Interviewer: The target is a CoA-binding domain-containing protein from Bacteroidota, possibly just one domain of it, and the binder is a nanobody.

Target sequence: MKKKTLVLGASLKPNRYSNIAINRLVSNNQPTVAIGLREGTVNGVTIEKEQVDFKDIDTVTLYLGAKHQPEYYEYIVSLNPKRVIFNPGTENPEFYKILKANNIEVDLACTLVMLATNQY

Starting nanobody: EVQLVESGGRLVRTGGSLRLSCAASGRTSDIAIIGWFRQAPGKEREVVAAIYLDNGATWHADFVKGRFTISRDNAKNTVYLQMNSLKPEDTAVYYCAAINFDTVTGSETIYWGQGTQVTVSS

Here is the predicted structure of the unmutated complex.
Amino acid sequence: MKKKTLVLGASLKPNRYSNIAINRLVSNNQPTVAIGLREGTVNGVTIEKEQVDFKDIDTVTLYLGAKHQPEYYEYIVSLNPKRVIFNPGTENPEFYKILKANNIEVDLACTLVMLATNQY
Amino acid sequence: EVQLVESGGRLVRTGGSLRLSCAASGRTSDIAIIGWFRQAPGKEREVVAAIYLDNGATWHADFVKGRFTISRDNAKNTVYLQMNSLKPEDTAVYYCAAINFDTVTGSETIYWGQGTQVTVSS
Repeated sequence: MKKKTLVLGASLKPNRYSNIAINRLVSNNQPTVAIGLREGTVNGVTIEKEQVDFKDIDTVTLYLGAKHQPEYYEYIVSLNPKRVIFNPGTENPEFYKILKANNIEVDLACTLVMLATNQY
Repeated sequence: EVQLVESGGRLVRTGGSLRLSCAASGRTSDIAIIGWFRQAPGKEREVVAAIYLDNGATWHADFVKGRFTISRDNAKNTVYLQMNSLKPEDTAVYYCAAINFDTVTGSETIYWGQGTQVTVSS
């Protein structure tokens, strides 16, 4: 099943989990878009610097610490994803309340483990 | 190649506590994530908790949140699962798994332990 995914907090550095996540999503045949601080390309996915109005996002996977998330609250709600995954170290109870109020599923998970075990 | 050996599984009463250990050996320098999984009779294997080995960040499944804690020692080849407030539904074989990512190819490899039985009696 295809789940179009926004990787938020994407990195060009190959040893970063967000970089690895882009590679694994592409290898898993998931349509993938990315936003990060530095523009570039990872495995055919362009990292955008701006809050692009991506269409039909199923999943947002967060690789941003909680203190960097508030500038994205309205943006993520506007994308109307089915779920937002909070990867280890990104937990943010304030954001869970916002997402739940907008009928967006909060998933406290590890994206890489979900992909590796076919639970994505 | 990586070898994982789980230990610490035993019979405990409801409300009890138990600590599981996962000892990793072999070519462990490339392991990115160690996770605990469990499989109860007649059910599929499910992830319980995970730890990123480079920065120590952890994740716990909702059904164990507040009760189980994954951790590792500073010598780095042992990962623990502290299990508190145990319930009969926690009865399962517990497995650790090590996940390696090849940063050049993007390939993944998963190494599984043989498992340790945890039984929680009423």

Where is the site?

Designer: It spans the target's helical residues Tyr17, Ile20, Arg24, Leu112, Val113 and Ala116, strand residue Leu108, and nearby loops bearing Asn15, Pro88 and Cys110. Numbering is sequential along each chain, without an antibody scheme. All structures and outcomes here are computed, and none has been measured.

Interviewer: What does the replacement G106N do in CDR3?

Designer: Gly106 hydrogen-bonds to target Arg24 through its backbone. The variant is superior by the score and becomes the working design. Asn106 keeps that bond and also rests against target Asn23, which probably supplies the gain.

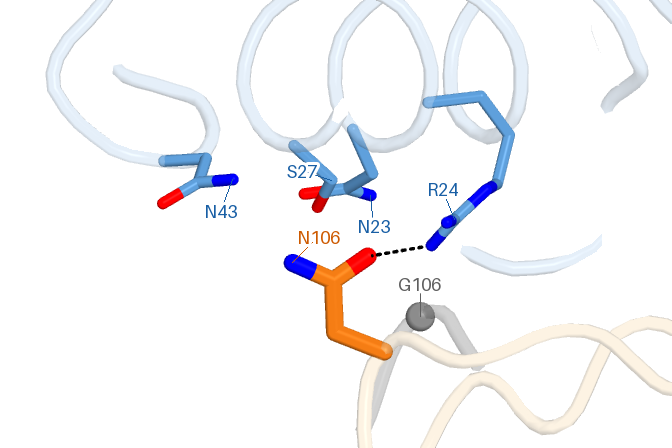
G106N near target Asn23 and Arg24, with the old residue gray, the new orange and the target blue. These views use one predicted model apiece and draw its polar contacts as dashes; the description keeps to bonds found in a majority of the models.

Interviewer: And I31H, in CDR1?

Designer: Ile31 has no lasting contact with the target. The modelled interface improves greatly, and histidine is carried forward. It lies against target Asn15, Tyr17 and Ile20, hydrogen-bonds to Asn15's backbone, and bonds to Tyr17 through its own backbone. Neighboring binder contacts also rearrange. A flat, polar ring seems suited to a patch offering both greasy surface and hydrogen-bond partners.

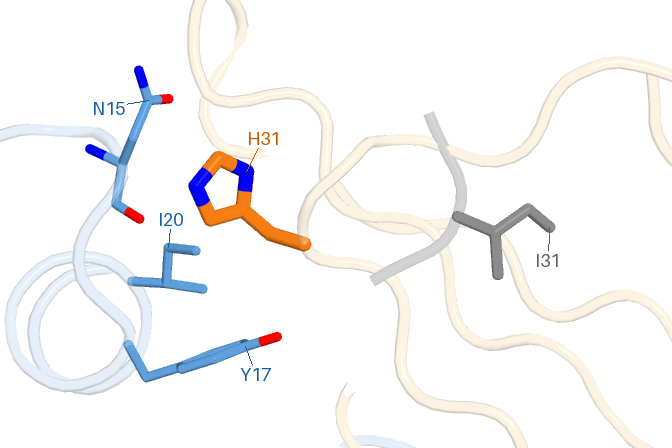
I31H near target Asn15, Tyr17 and Ile20, with the old binder laid onto the new pose.

Interviewer: What about T58E, in CDR2?

Designer: Thr58 only grazes target Pro88 and Glu91. The score is essentially unchanged, so threonine stays. Glu58 merely brushes Pro88, apparently too peripheral to contribute.

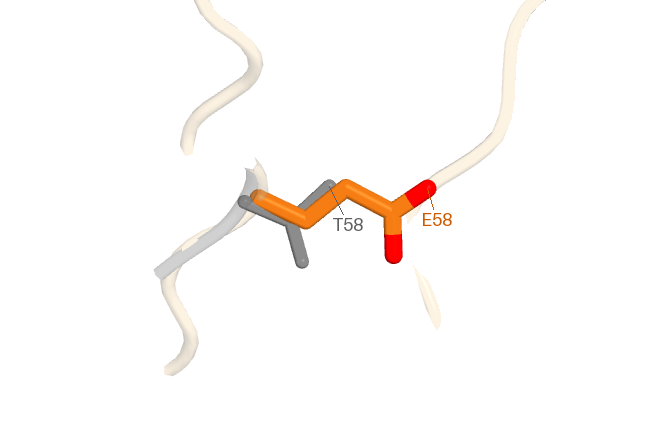
T58E, with no target residue near enough to draw.

Interviewer: How does T28L/A57R/E108Q fare?

Designer: Thr28 in CDR1 has no steady partner, Ala57 in CDR2 touches target Pro88, and Glu108 in CDR3 lies against target Arg24 and Ala116. This is a better predicted binder, and all three replacements enter the working design. Leu28 remains unengaged, Arg57 extends across target Pro88 and Gly89, and Gln108 adds a hydrogen bond to Arg24. Either new contact could help, but their effects are not separated.

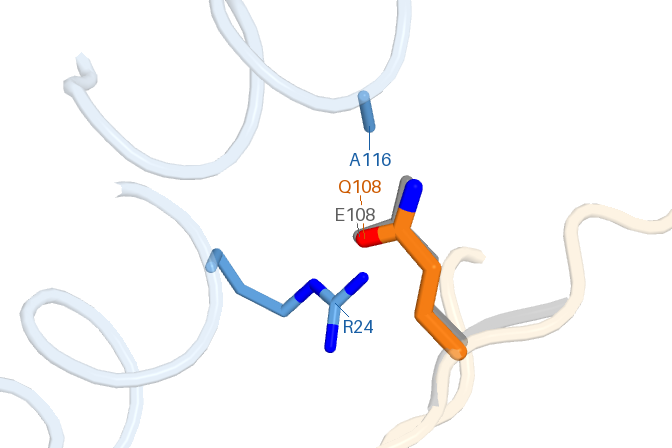
E108Q beside target Arg24 and Ala116.

Interviewer: What happens with T58V?

Designer: Thr58 still skims target Pro88. Predicted binding holds level, and the variant is not adopted. Valine, similar in shape, skims it too, suggesting that threonine's hydroxyl is dispensable.

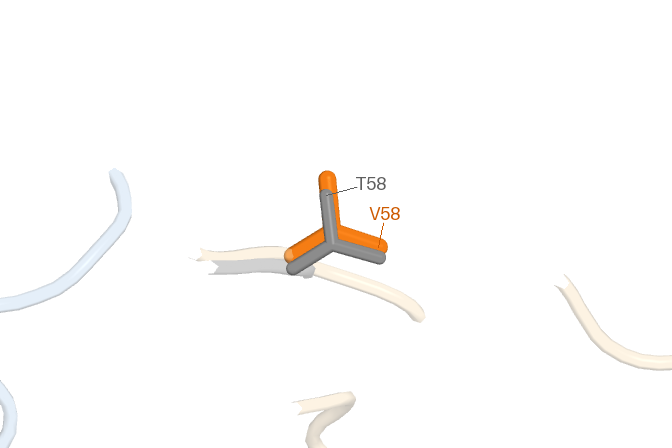
T58V, with no target residue within drawing range.

Interviewer: And Y52W/D54E/S107N?

Designer: In CDR2, Tyr52 sits against target Tyr17, Pro88 and Cys110, while Asp54 contacts Tyr17 and bonds to it through the backbone. Ser107 in CDR3 grazes target Arg24. The modelled interface deteriorates sharply. The binder shifts, Trp52 retains only Pro88, and Glu54 and Asn107 find no steady partners. The larger CDR2 side chains may fit poorly around Tyr17, though no single replacement can be blamed.

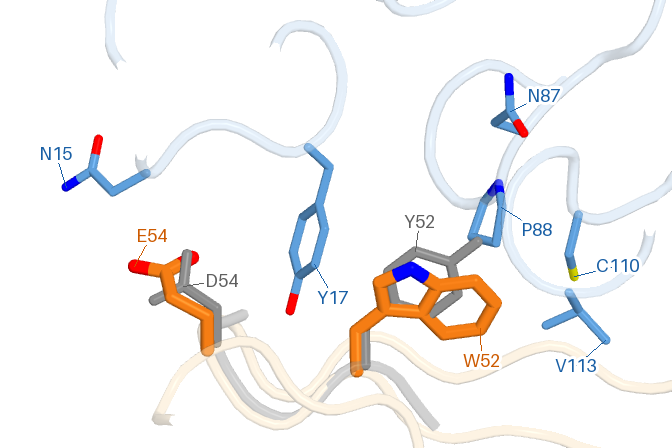
Y52W/D54E near target Tyr17, Pro88 and Cys110.

Interviewer: What of Y52N/D54N/F101M?

Designer: Tyr52 and Asp54 both meet target Tyr17, and Phe101 in CDR3 covers target Ile20, Arg24 and Leu112. This variant is far inferior by the score. The nanobody docks differently, with Asn52 bonding to the backbone of target Leu108, Asn54 disengaged, and Met101 on target Gly89 and Thr90. Removing both aromatic rings plausibly loosens the original fit, but position 54 could matter too.

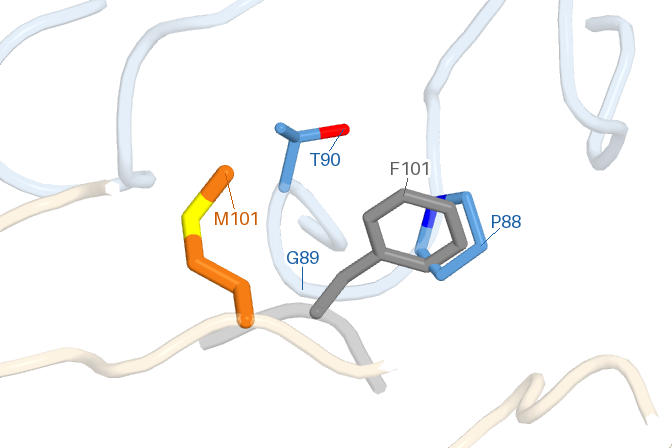
F101M near target Pro88, Gly89 and Thr90, with the old binder laid onto the new pose.

Interviewer: How about Y52Q/F101Q/Q108S?

Designer: This replaces the same rings, along with Gln108, which contacts target Arg24 and Ala116. The result is a much poorer predicted binder. Gln52 loses target Cys110, Gln101 keeps only target Ile20, and Ser108 hardly reaches Arg24. Together, these smaller polar side chains probably cover too little nonpolar surface.

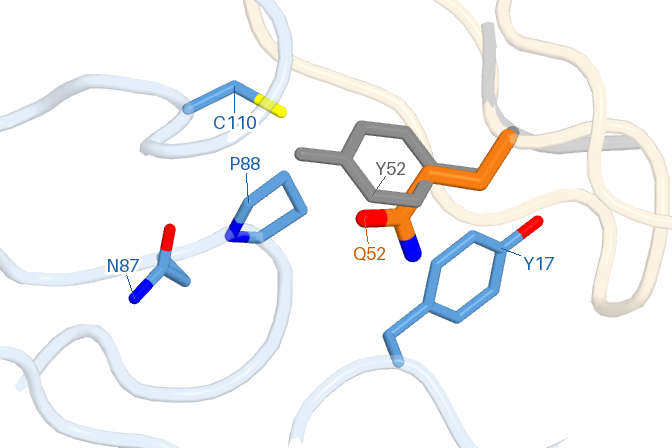
Y52Q beside target Tyr17, Pro88 and Cys110.

Interviewer: What follows from H31I/R57A/Q108E?

Designer: These restore starting residues where His31 meets target Asn15, Tyr17 and Ile20, Arg57 meets target Pro88 and Gly89, and Gln108 bonds to target Arg24. By the score, the variant is far inferior. Ile31 disengages and Ala57 scarcely touches Pro88. Glu108 forms a salt bridge with Arg24, but that attractive charge pair apparently cannot offset the losses.

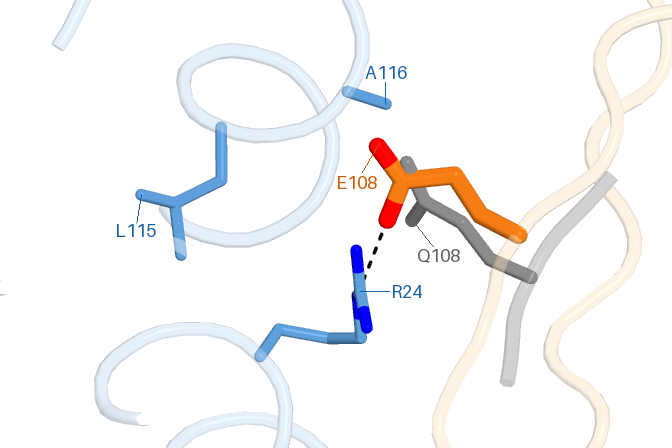
Q108E beside target Arg24, Leu115 and Ala116.

Interviewer: And Y52R/T58Y/S107Q?

Designer: Tyr52 spans target Tyr17, Pro88 and Cys110, while Thr58 and Ser107 brush target Pro88 and Arg24, respectively. The modelled interface deteriorates greatly. In a different pose, Arg52 forms a salt bridge with target Glu91 and touches target Leu108, Tyr58 grazes target Gln119, and Gln107 meets target Arg16. A charged side chain may suit tyrosine's largely nonpolar seat poorly, although the other replacements confound that reading.

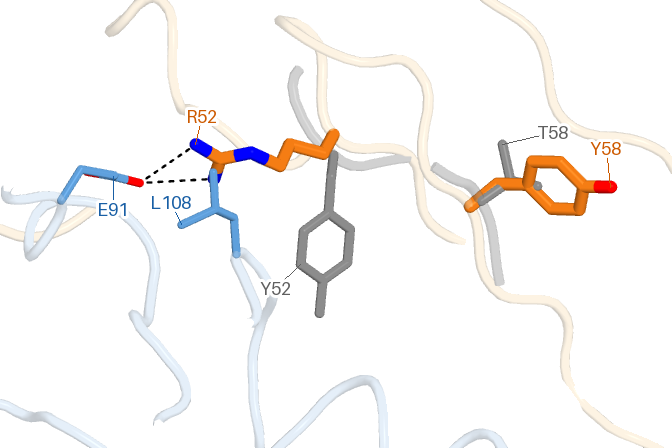
Y52R/T58Y near target Glu91 and Leu108, with the old binder laid onto the new pose.

Interviewer: What does H31I do alone?

Designer: His31 lies across target Asn15, Tyr17 and Ile20. Replacing it gives a far poorer predicted binder. Ile31 makes no stable contact, and binder Asp54 trades its backbone bond to Tyr17 for a side-chain bond. Binder Ile33 and Trp59 also lose some packing, so position 31 seems to help seat the wider interface.

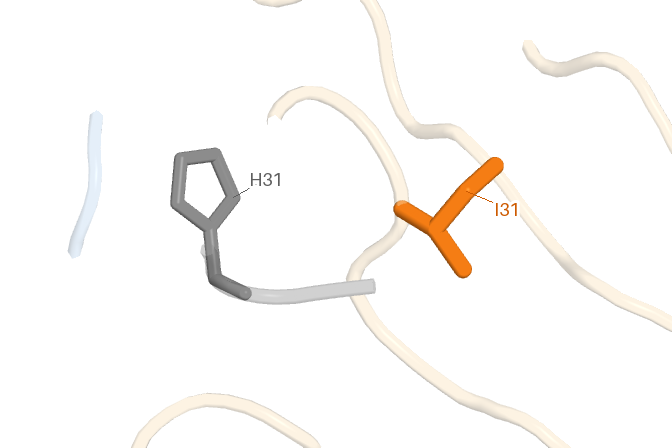
H31I, with the old binder laid onto the new pose and no target residue close enough to draw.

Interviewer: What about H31N/N106V/S107T?

Designer: His31 holds that same patch, Asn106 bonds to target Asn23 and Arg24, and Ser107 grazes Arg24. The score is about even, leaving the working design unchanged. Asn31 hydrogen-bonds to target Asn15's backbone and keeps the Tyr17 contacts, Val106 rests on Asn23, and Thr107 is unengaged. A polar amide can apparently stand in for histidine, at least in this combination.

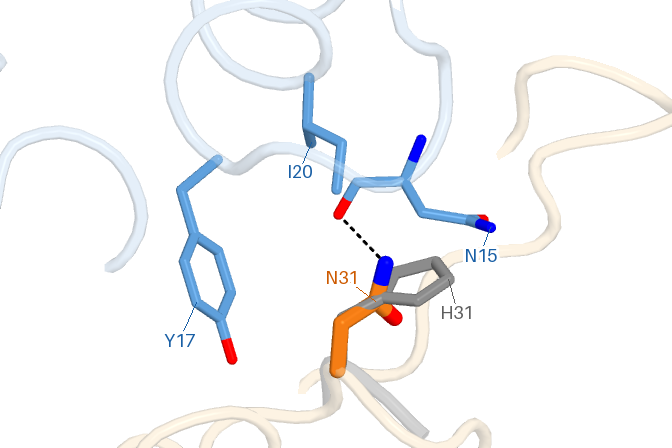
H31N beside target Asn15, Tyr17 and Ile20.

Interviewer: And I110L, in CDR3?

Designer: Ile110 rests on target Ala116. The variant is a comparable predicted binder, and isoleucine stays. Leu110 only brushes target Ala116 and Thr117, so snug packing here may matter little.

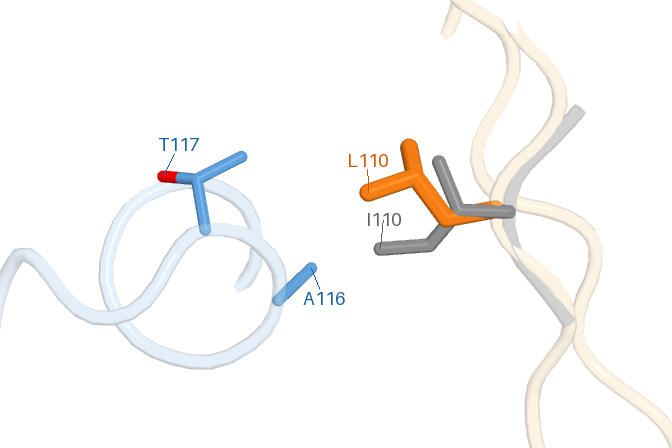
I110L near target Ala116 and Thr117.

Interviewer: How does N100Q fare in the same loop?

Designer: Asn100 has no persistent target contact. The variant is much inferior by the score. The nanobody adopts another pose, with Gln100 just grazing target Pro88. The contacts do not explain this; perhaps asparagine supports the shape of CDR3.

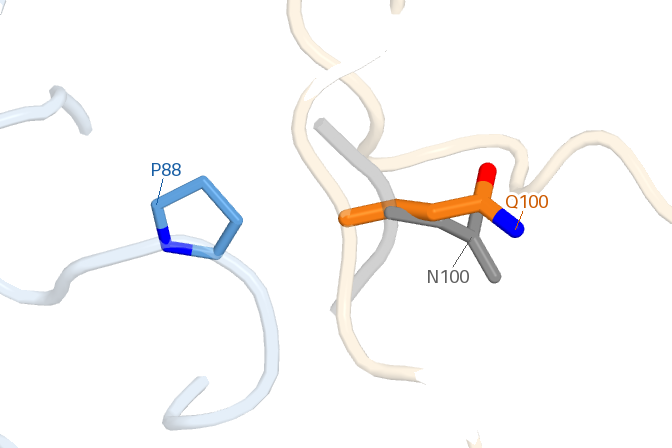
N100Q near target Pro88, with the old binder laid onto the new pose.

Interviewer: What happens with Y52I?

Designer: Tyr52 touches target Tyr17, Pro88 and Cys110. The modelled interface deteriorates. Ile52 keeps Tyr17 and Pro88 but misses Cys110. Binder Trp59 loses Cys110 too, and binder Asp54 loses its backbone bond to Tyr17. Hydrophobicity alone seems insufficient without tyrosine's reach and shape.

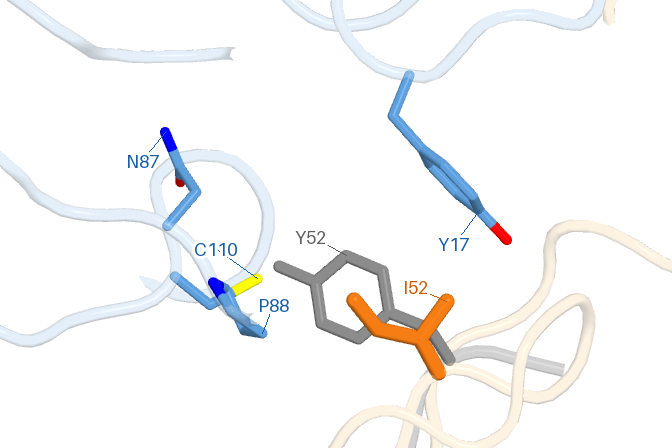
Y52I beside target Tyr17, Pro88 and Cys110.

Interviewer: And D54G?

Designer: Asp54 leans on target Tyr17 and bonds to it through the backbone. The variant is a far poorer predicted binder. The pose changes, leaving Gly54 without a steady partner. Glycine still has the backbone atoms for that bond, so lost packing or added loop flexibility is the likelier cause.

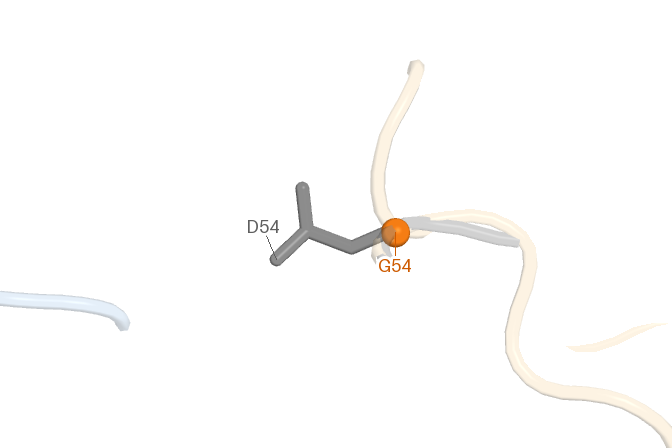
D54G, with the old binder laid onto the new pose and no target residue close enough to draw.

Interviewer: What does N106L do?

Designer: Asn106 touches and hydrogen-bonds to target Asn23, while its backbone bonds to target Arg24. The score shows no real change, so asparagine remains. Leu106 keeps the packing and the backbone bond, suggesting that reaching Asn23 matters more than hydrogen-bonding to it.

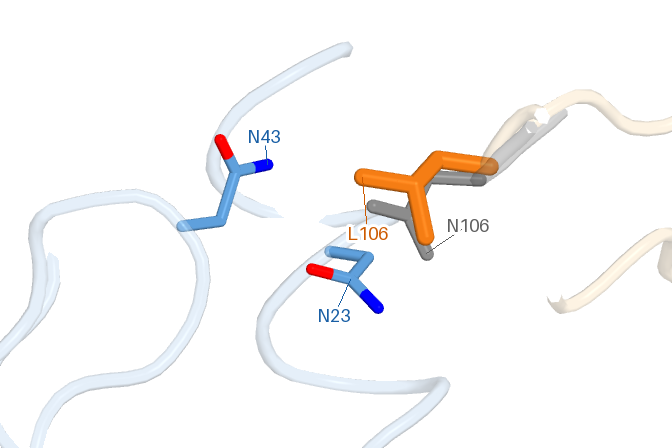
N106L near target Asn23 and Asn43.

Interviewer: And T58N?

Designer: Thr58 has only its glancing contact with target Pro88. The modelled interface deteriorates severely. Asn58 disengages, the pose shifts, and binder Asp54, Arg57 and Trp59 each lose an interaction. Since glutamate and valine are tolerated, direct contacts do not explain this; asparagine may favor a different local backbone shape.

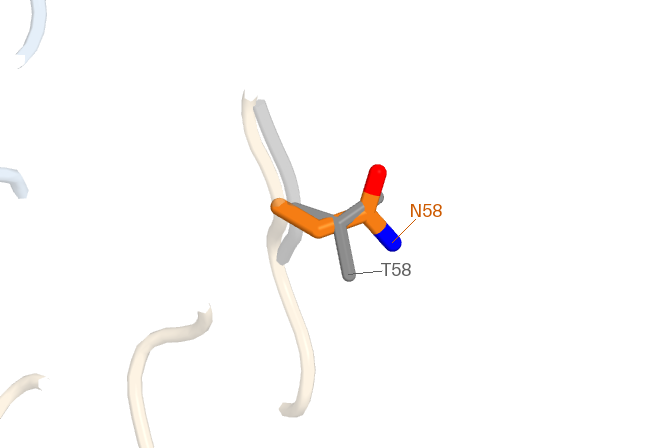
T58N, with the old binder laid onto the new pose and no target residue close enough to draw.

Interviewer: Which design is best overall?

Designer: The working design carrying T28L/I31H/A57R/G106N/E108Q. It is a far better predicted binder than the start, with a confidently modelled interface.

Final sequence: EVQLVESGGRLVRTGGSLRLSCAASGRLSDHAIIGWFRQAPGKEREVVAAIYLDNGRTWHADFVKGRFTISRDNAKNTVYLQMNSLKPEDTAVYYCAAINFDTVTNSQTIYWGQGTQVTVSS

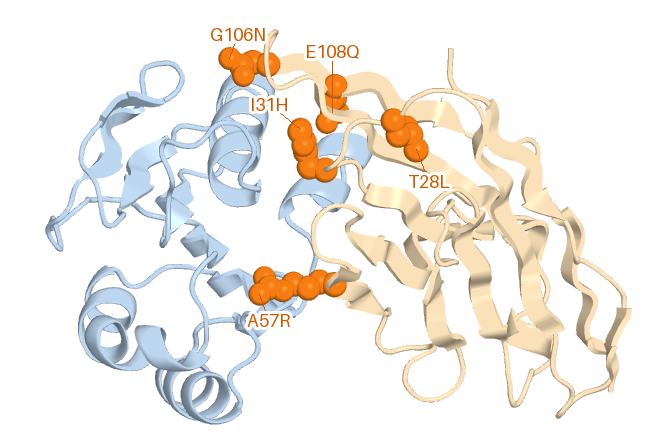
The final complex, with the target pale blue, the binder pale orange and side chains that differ from the start as orange spheres.

Interviewer: What does this target want from a binder?

Designer: The predictions favor a close fit around target Tyr17, built from binder His31, Tyr52 and Asp54. Position 31 appears to need a polar hydrogen-bonding residue, with asparagine a possible alternative. Binder position 106 benefits from a side chain, polar or nonpolar, that reaches target Asn23. Binder Arg57 and Gln108 are favored only as part of a group.

The modelled interface also rests on binder Phe101 over target Ile20, Arg24 and Leu112, and binder Trp59 along target Leu108 to Cys110. The binder's hydrophobic Ile33, Phe37, Val47 and Ile99 cover the helix around target Val113. None of these is varied alone.

The predictions disfavor isoleucine at binder position 31, glycine at 54, asparagine at 58, glutamine at 100, and every variant tried that gives up Tyr52. They also warn against trading established packing for a salt bridge, or assuming that a residue with little target contact is free to change.